Interviewer: What is the target, and where does the binder sit?

Designer: It is a DUF3052 family protein from Chitinophagaceae. The binder, a nanobody, covers a hydrophobic patch of strand and helix residues, bordered by charged side chains.

Interviewer: The target sequence is: MMANTGYSGKPIWQKLGIKPTTSIMLMEAPADYIDLIGWPSTLNVVKRGKADIIHCFARSKGELVRVFPDLPDLVTEGGCIWISWYKKSAGIATDLTEDIIRDIVLPTGWVDIKVCAVSDQWSGLKIVKRKK

The starting nanobody is: QVQLVESGGGSVQAGGSLRLSCAASGSIIINFLVGWYRQAPGKQRELVAAIRSLGRTTYADFVKGRFTISRDNAKNTVYLQMNSLKPEDTAVYYCKAEDGFFPGDSEDEEYWGQGTQVTVSS

Folding the sequences together gives this model.
Amino acid sequence: MMANTGYSGKPIWQKLGIKPTTSIMLMEAPADYIDLIGWPSTLNVVKRGKADIIHCFARSKGELVRVFPDLPDLVTEGGCIWISWYKKSAGIATDLTEDIIRDIVLPTGWVDIKVCAVSDQWSGLKIVKRKK
Amino acid sequence: QVQLVESGGGSVQAGGSLRLSCAASGSIIINFLVGWYRQAPGKQRELVAAIRSLGRTTYADFVKGRFTISRDNAKNTVYLQMNSLKPEDTAVYYCKAEDGFFPGDSEDEEYWGQGTQVTVSS
């Protein structure tokens, strides 16, 4: 079994919406991110500028409150933001929950549309710009 | 490439305050680890404070409570607020920015500013 694919369907990279042409910005991602998502080739990482996907690994509410207001301007049109936080089962202290992430995100005009496990330790919440 | 320009240095009396700025150009530094370092005459360059992309901070022991590092991503700038300055704080202060890590990337790039002089007289 590939790590973090203990389900009968989709590898993590597919749940995240990664395609060969996708650019991605990683913020505080775990060192084994590529193995974690199961991506079989070179990932198109953006270190600077805009990306189709931003994947931010936040370890506390304070971290997310400080950074999230800046993220919308770093996403290409039609792109998305994935916020990951530690699962309760990971046994790692955090004050982040799905509901707290929504409280931070919704006032900005962005909205969550999907939740999934990203690994044994990390949950992920997909955030997109709200249509008018 | 990223360019870093420090400003805000100068001369002050002991007990005074200065605010250093490190303005970045050429790229947005939101996903960088940014640190302030200093080098006094005859000494090695030493870490003063650092701030990570999501805002976690680290301070050298000698700074405790006197200096505060912060970032303003909209201005692409990192600050060092220095209060209660002492003559031993006299040094050239340098800003350093390191690329945000990409898992699987074997090369880190780092950028340094040219430095700004801080002189604290008794």

What holds them together?

Designer: Numbering each chain sequentially, not by an antibody scheme, binder Leu54 in CDR2 nestles among target Met27, Glu28, Cys56, Ala58, Glu63 and Val67. Binder Ile30 in CDR1 meets target Val67, Asp70 and Leu74, and salt bridges lie around them. All structures and outcomes here are computed, so they are informed guesses rather than measurements.

Interviewer: Would Asn31Leu in the binder's CDR1 disrupt binding?

Designer: No, it is predicted to enhance binding, and this becomes the current lead. Asparagine touches target Met27 and hydrogen-bonds to the Leu26 backbone. Leucine gives up that bond but lies against target Met25, Met27 and Lys47, and the methionines probably suit a nonpolar neighbour. Nearby contacts shift too: binder Ile28 gains a backbone hydrogen bond with target Lys47, while binder Ile30 trades target Leu74 for Met27.

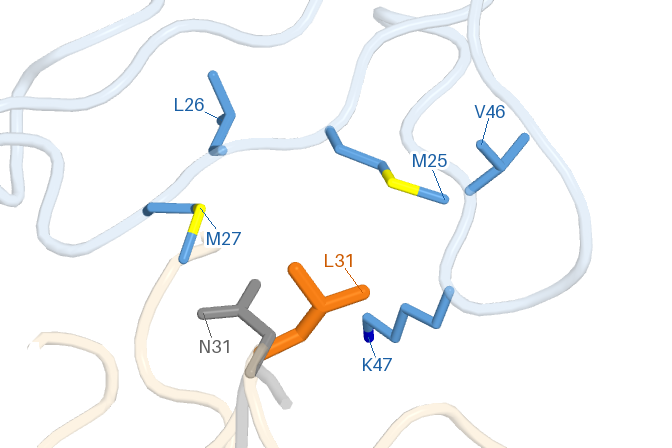
Asn31Leu, with the old side chain gray, the new one orange, and target Met25, Met27, Lys47 and their neighbours blue. Here and below, any dashes link polar atoms that lie close in one sampled model; only those that persist from model to model count as bonds in the text.

Interviewer: I'm curious whether Phe101Leu with Glu109Asp, both in CDR3, holds the target more firmly than the current lead does.

Designer: Yes, more firmly in the prediction, and both swaps carry forward. Phenylalanine rests on target Leu26, whereas leucine only grazes Pro30 and Ala31. The shorter aspartate loses glutamate's faint contact with target Lys47. These contacts don't explain the gain, and neither swap can be credited alone.

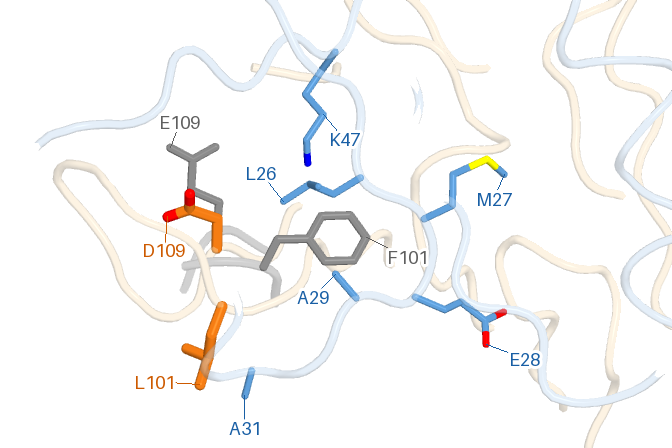
Phe101Leu and Glu109Asp, with target Leu26, Ala31 and Lys47.

Interviewer: Is the effect of Leu54Arg with Gly55Gln on affinity positive, negative, or null?

Designer: Strongly negative, as modelled, and no reliable bound arrangement emerges. In the current lead, binder Leu54 occupies a largely hydrophobic pocket, while Gly55 skims target Arg66. Burying a long, charged arginine there is probably costly, though the glutamine may contribute.

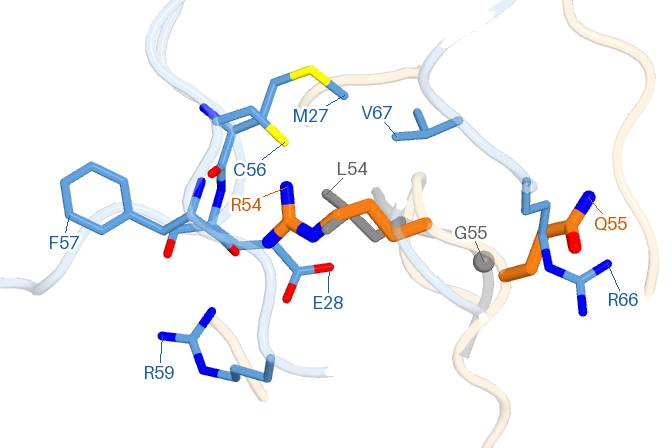
Leu54Arg and Gly55Gln laid onto the earlier pose, with target Met27, Arg66 and Val67.

Interviewer: Would Leu31Gln with Arg52Phe disrupt binding?

Designer: Yes, predicted binding is badly disrupted, and the nanobody's placement becomes uncertain. Glutamine puts a polar group where leucine meets target Met25 and Met27. Phenylalanine, in CDR2, cannot keep arginine's salt bridge to target Glu28. Either change could be responsible.

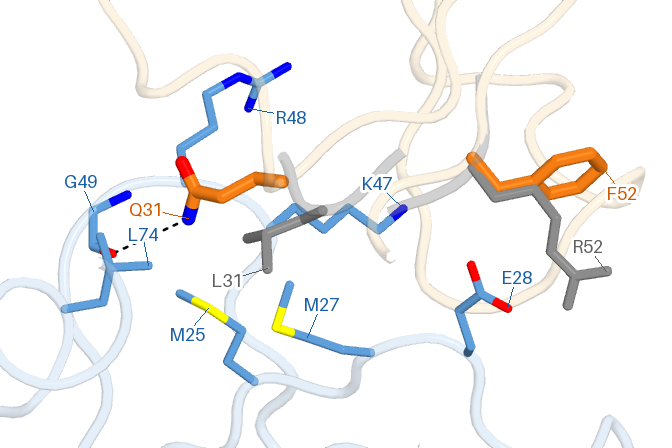
Leu31Gln and Arg52Phe, with target Met25, Met27 and Glu28.

Interviewer: Does Gly26Tyr with Gly55Tyr leave the target more firmly bound?

Designer: No, far less firmly by prediction, with no dependable structure for the complex. Binder Gly26 in CDR1 just brushes target Arg48, as Gly55 does target Arg66. Tyrosines may crowd these edges or disfavor loop shapes that glycine allows.

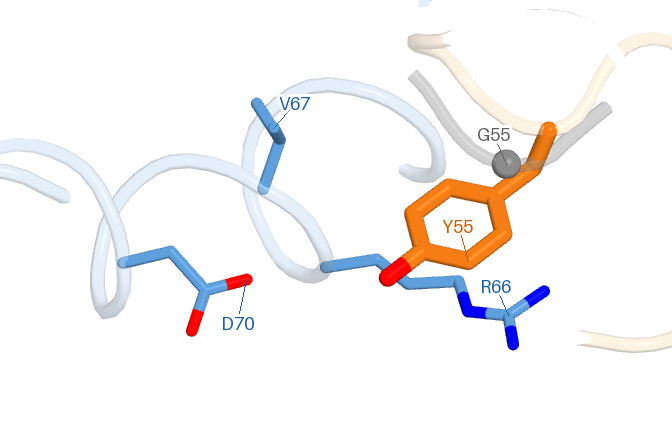
Gly55Tyr, with target Arg66, Val67 and Asp70.

Interviewer: Is Ser53Phe with Leu54Phe positive, negative, or null for affinity?

Designer: The computed effect is very negative. Both original CDR2 residues hydrogen-bond to target Glu28 through backbone atoms, and the leucine fills the pocket beside it. The new contacts can't be trusted, but adjacent aromatic rings may simply be too bulky here.

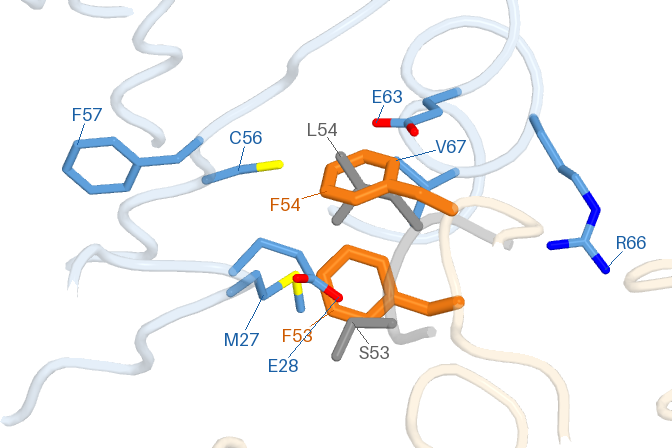
Ser53Phe and Leu54Phe, with target Met27, Glu28 and Val67.

Interviewer: Would Ser27Asp in CDR1 disrupt binding?

Designer: No, predicted binding looks undisturbed, though no better, so serine stays. Aspartate keeps the contact with target Lys47 and adds a salt bridge to Arg48, which also gains a hydrogen bond from binder Gln1. An exposed charge pair may only just repay the cost of shedding water.

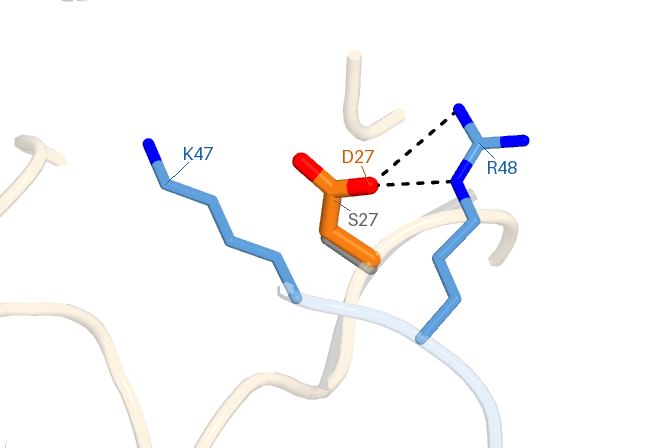
Ser27Asp, with target Lys47 and Arg48.

Interviewer: I'd like to know whether Leu54His with Pro103Met grips more firmly than the current lead.

Designer: No, the expected grip is far weaker, and the binder finds no convincing position. Histidine brings a polar ring to leucine's place against target Met27 and Val67. Binder Pro103 has no stable target contact, although replacing it could loosen CDR3.

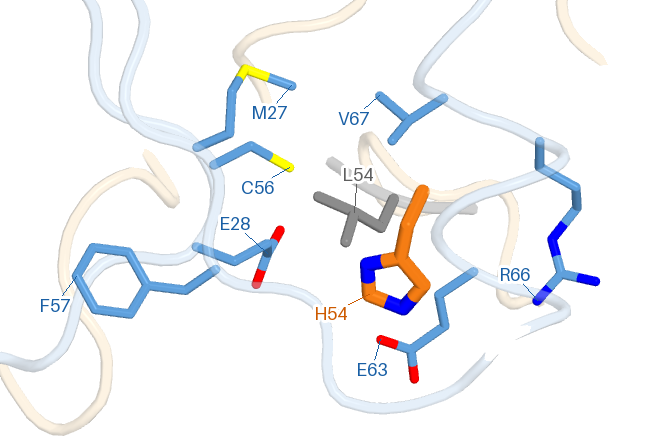
Leu54His, with target Met27, Cys56 and Val67.

Interviewer: Which way does Ile30Arg with Asp108Ser move affinity, if at all?

Designer: Sharply down in the prediction, leaving the complex poorly defined. Isoleucine contacts target Met27, Val67 and Asp70. Arginine might pair with that aspartate, but probably suits the hydrophobic pair poorly. Binder Asp108 in CDR3 has no lasting contact, yet this step can't exclude its influence.

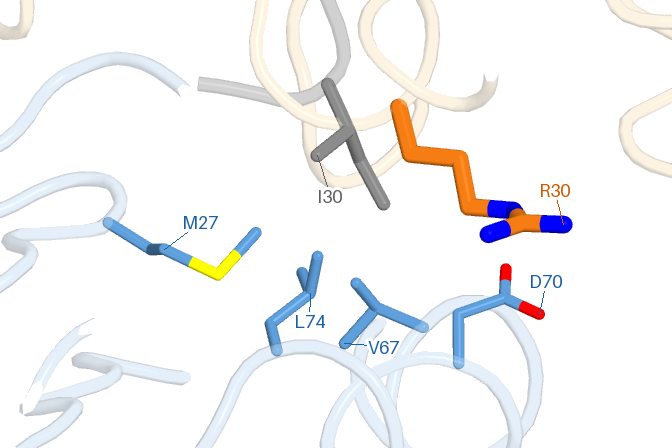
Ile30Arg, with target Met27, Val67 and Asp70.

Interviewer: Would Phe32Tyr with Gly104Pro disrupt binding?

Designer: No, modelled binding improves, and both join the current lead. Tyrosine in CDR1 leans on target Lys47 just as phenylalanine does. Neither glycine nor proline at binder position 104 steadily touches the target, but binder Leu101 gains contact with target Ala29. Proline might steady CDR3, though the two swaps' effects can't be separated.

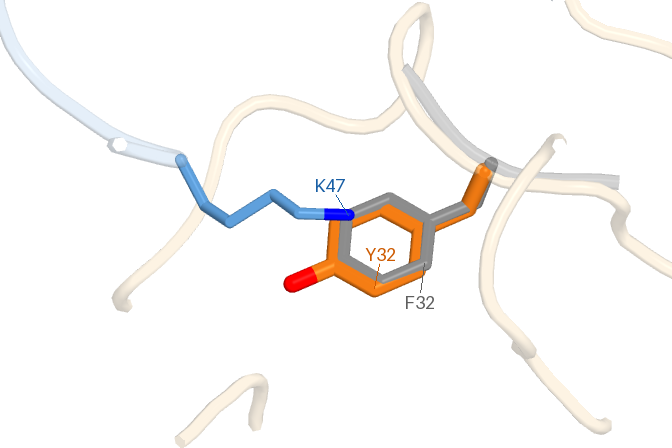
Phe32Tyr, with target Lys47.

Interviewer: Is the target held more firmly with Gly55Gln and Phe102Ala?

Designer: No, it is predicted to be held far less firmly. Binder Phe102 lies against target Glu28 and Arg59 and shares a backbone hydrogen bond with Ala29. Alanine keeps none of that, and binder Leu101 also leaves target Ala29. Glutamine does reach target Arg66, but binder Leu54 loses its backbone bond to that residue. Losing the ring plausibly unseats CDR3, although both swaps may hurt.

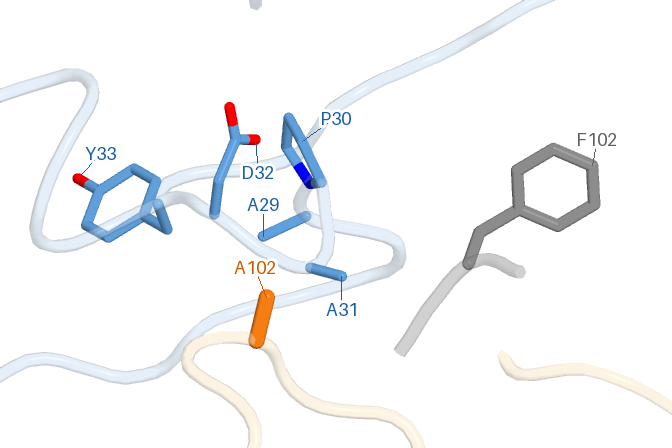
Phe102Ala, with the old binder laid onto the new pose, beside target Ala29, Pro30 and Ala31.

Interviewer: Is the effect of Arg52Gly alone positive, negative, or null?

Designer: Heavily negative for computed affinity. Glycine makes no steady contact, so the salt bridge to target Glu28 disappears. Binder Leu54's backbone bond to that glutamate goes too, and binder Ser27 leaves target Lys47. A new contact between binder Ile28 and target Leu74 doesn't compensate. The arginine probably helps position CDR2 as well as matching a charge.

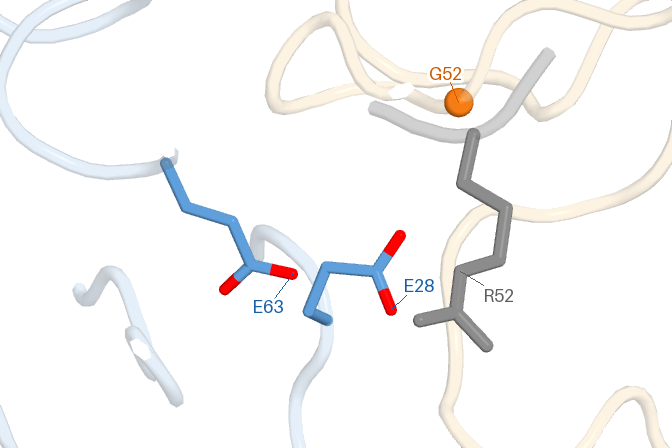
Arg52Gly, with target Glu28 and Glu63.

Interviewer: Would Asp99Gly in CDR3 disrupt binding?

Designer: Yes, severely, according to the prediction, which no longer places the binder reliably. Aspartate forms a salt bridge with target Lys47. Glycine removes the charge and adds flexibility, and either could unsettle the loop.

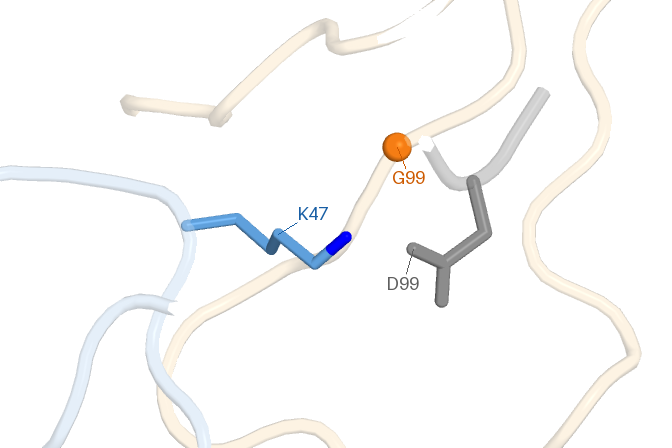
Asp99Gly laid onto the earlier pose, with target Lys47.

Interviewer: I'm curious whether Ile30Arg with Leu54Phe binds more firmly than the current lead.

Designer: No, much less firmly as modelled, with the bound geometry in doubt. Both original side chains touch target Met27 and Val67. Adding charge at one position and bulk at the other likely spoils that shared packing.

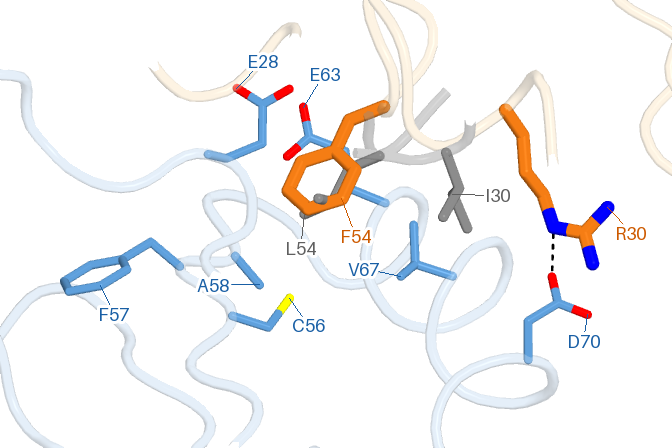
Ile30Arg and Leu54Phe, with target Cys56, Val67 and Asp70.

Interviewer: And Ser27Thr with Leu54Asp: positive, negative, or null?

Designer: Deeply negative for predicted affinity, with no trustworthy interface. Threonine is a modest change beside target Lys47. Aspartate seems the likelier cause, since it removes leucine's hydrophobic surface and would put a negative charge near target Glu28 and Glu63.

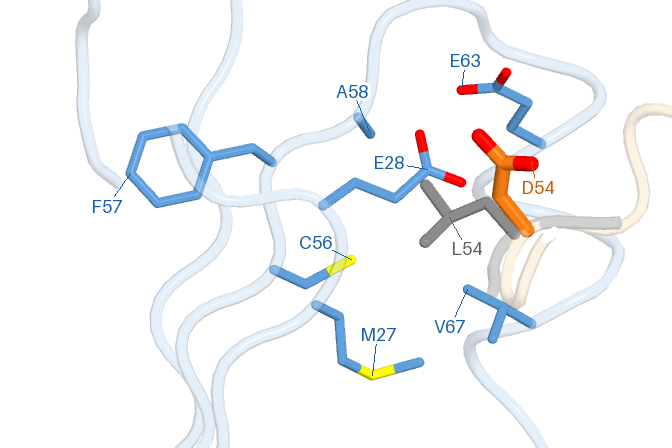
Leu54Asp laid onto the earlier pose, with target Met27, Glu28 and Glu63.

Interviewer: Which design comes out best overall?

Designer: The one carrying Asn31Leu, Phe32Tyr, Phe101Leu, Gly104Pro and Glu109Asp. It is predicted to bind far better than the start, with a confidently modelled interface.

Its sequence is: QVQLVESGGGSVQAGGSLRLSCAASGSIIILYLVGWYRQAPGKQRELVAAIRSLGRTTYADFVKGRFTISRDNAKNTVYLQMNSLKPEDTAVYYCKAEDGLFPPDSEDDEYWGQGTQVTVSS

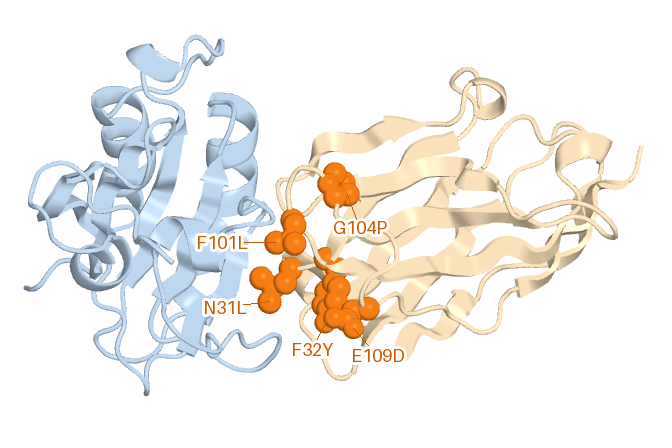
The final complex, with the target pale blue, the binder pale orange, and side chains that differ from the start as orange spheres.

Interviewer: So what does this target want from a binder?

Designer: The predictions favor aliphatic side chains around target Met27, supplied by binder Ile30, Leu31 and Leu54. Around those they favor matched charges: binder Arg52 with target Glu28, and binder Asp99 with target Lys47. Binder Arg56 also pairs with target Glu63, though no step tests it. Aromatic rings flank the patch, with binder Tyr32 on target Lys47 and binder Phe102 on target Glu28 and Arg59, while backbone hydrogen bonds tie down all three loops.

The predictions argue against stripping binder Arg52 or Asp99 to glycine, and an extra salt bridge from binder position 27 brings no clear gain. They also suggest avoiding charged or aromatic residues at binder position 54, arginine at 30, polar amides at 31, bulk at 55 and alanine at 102, although most of those warnings rest on paired swaps.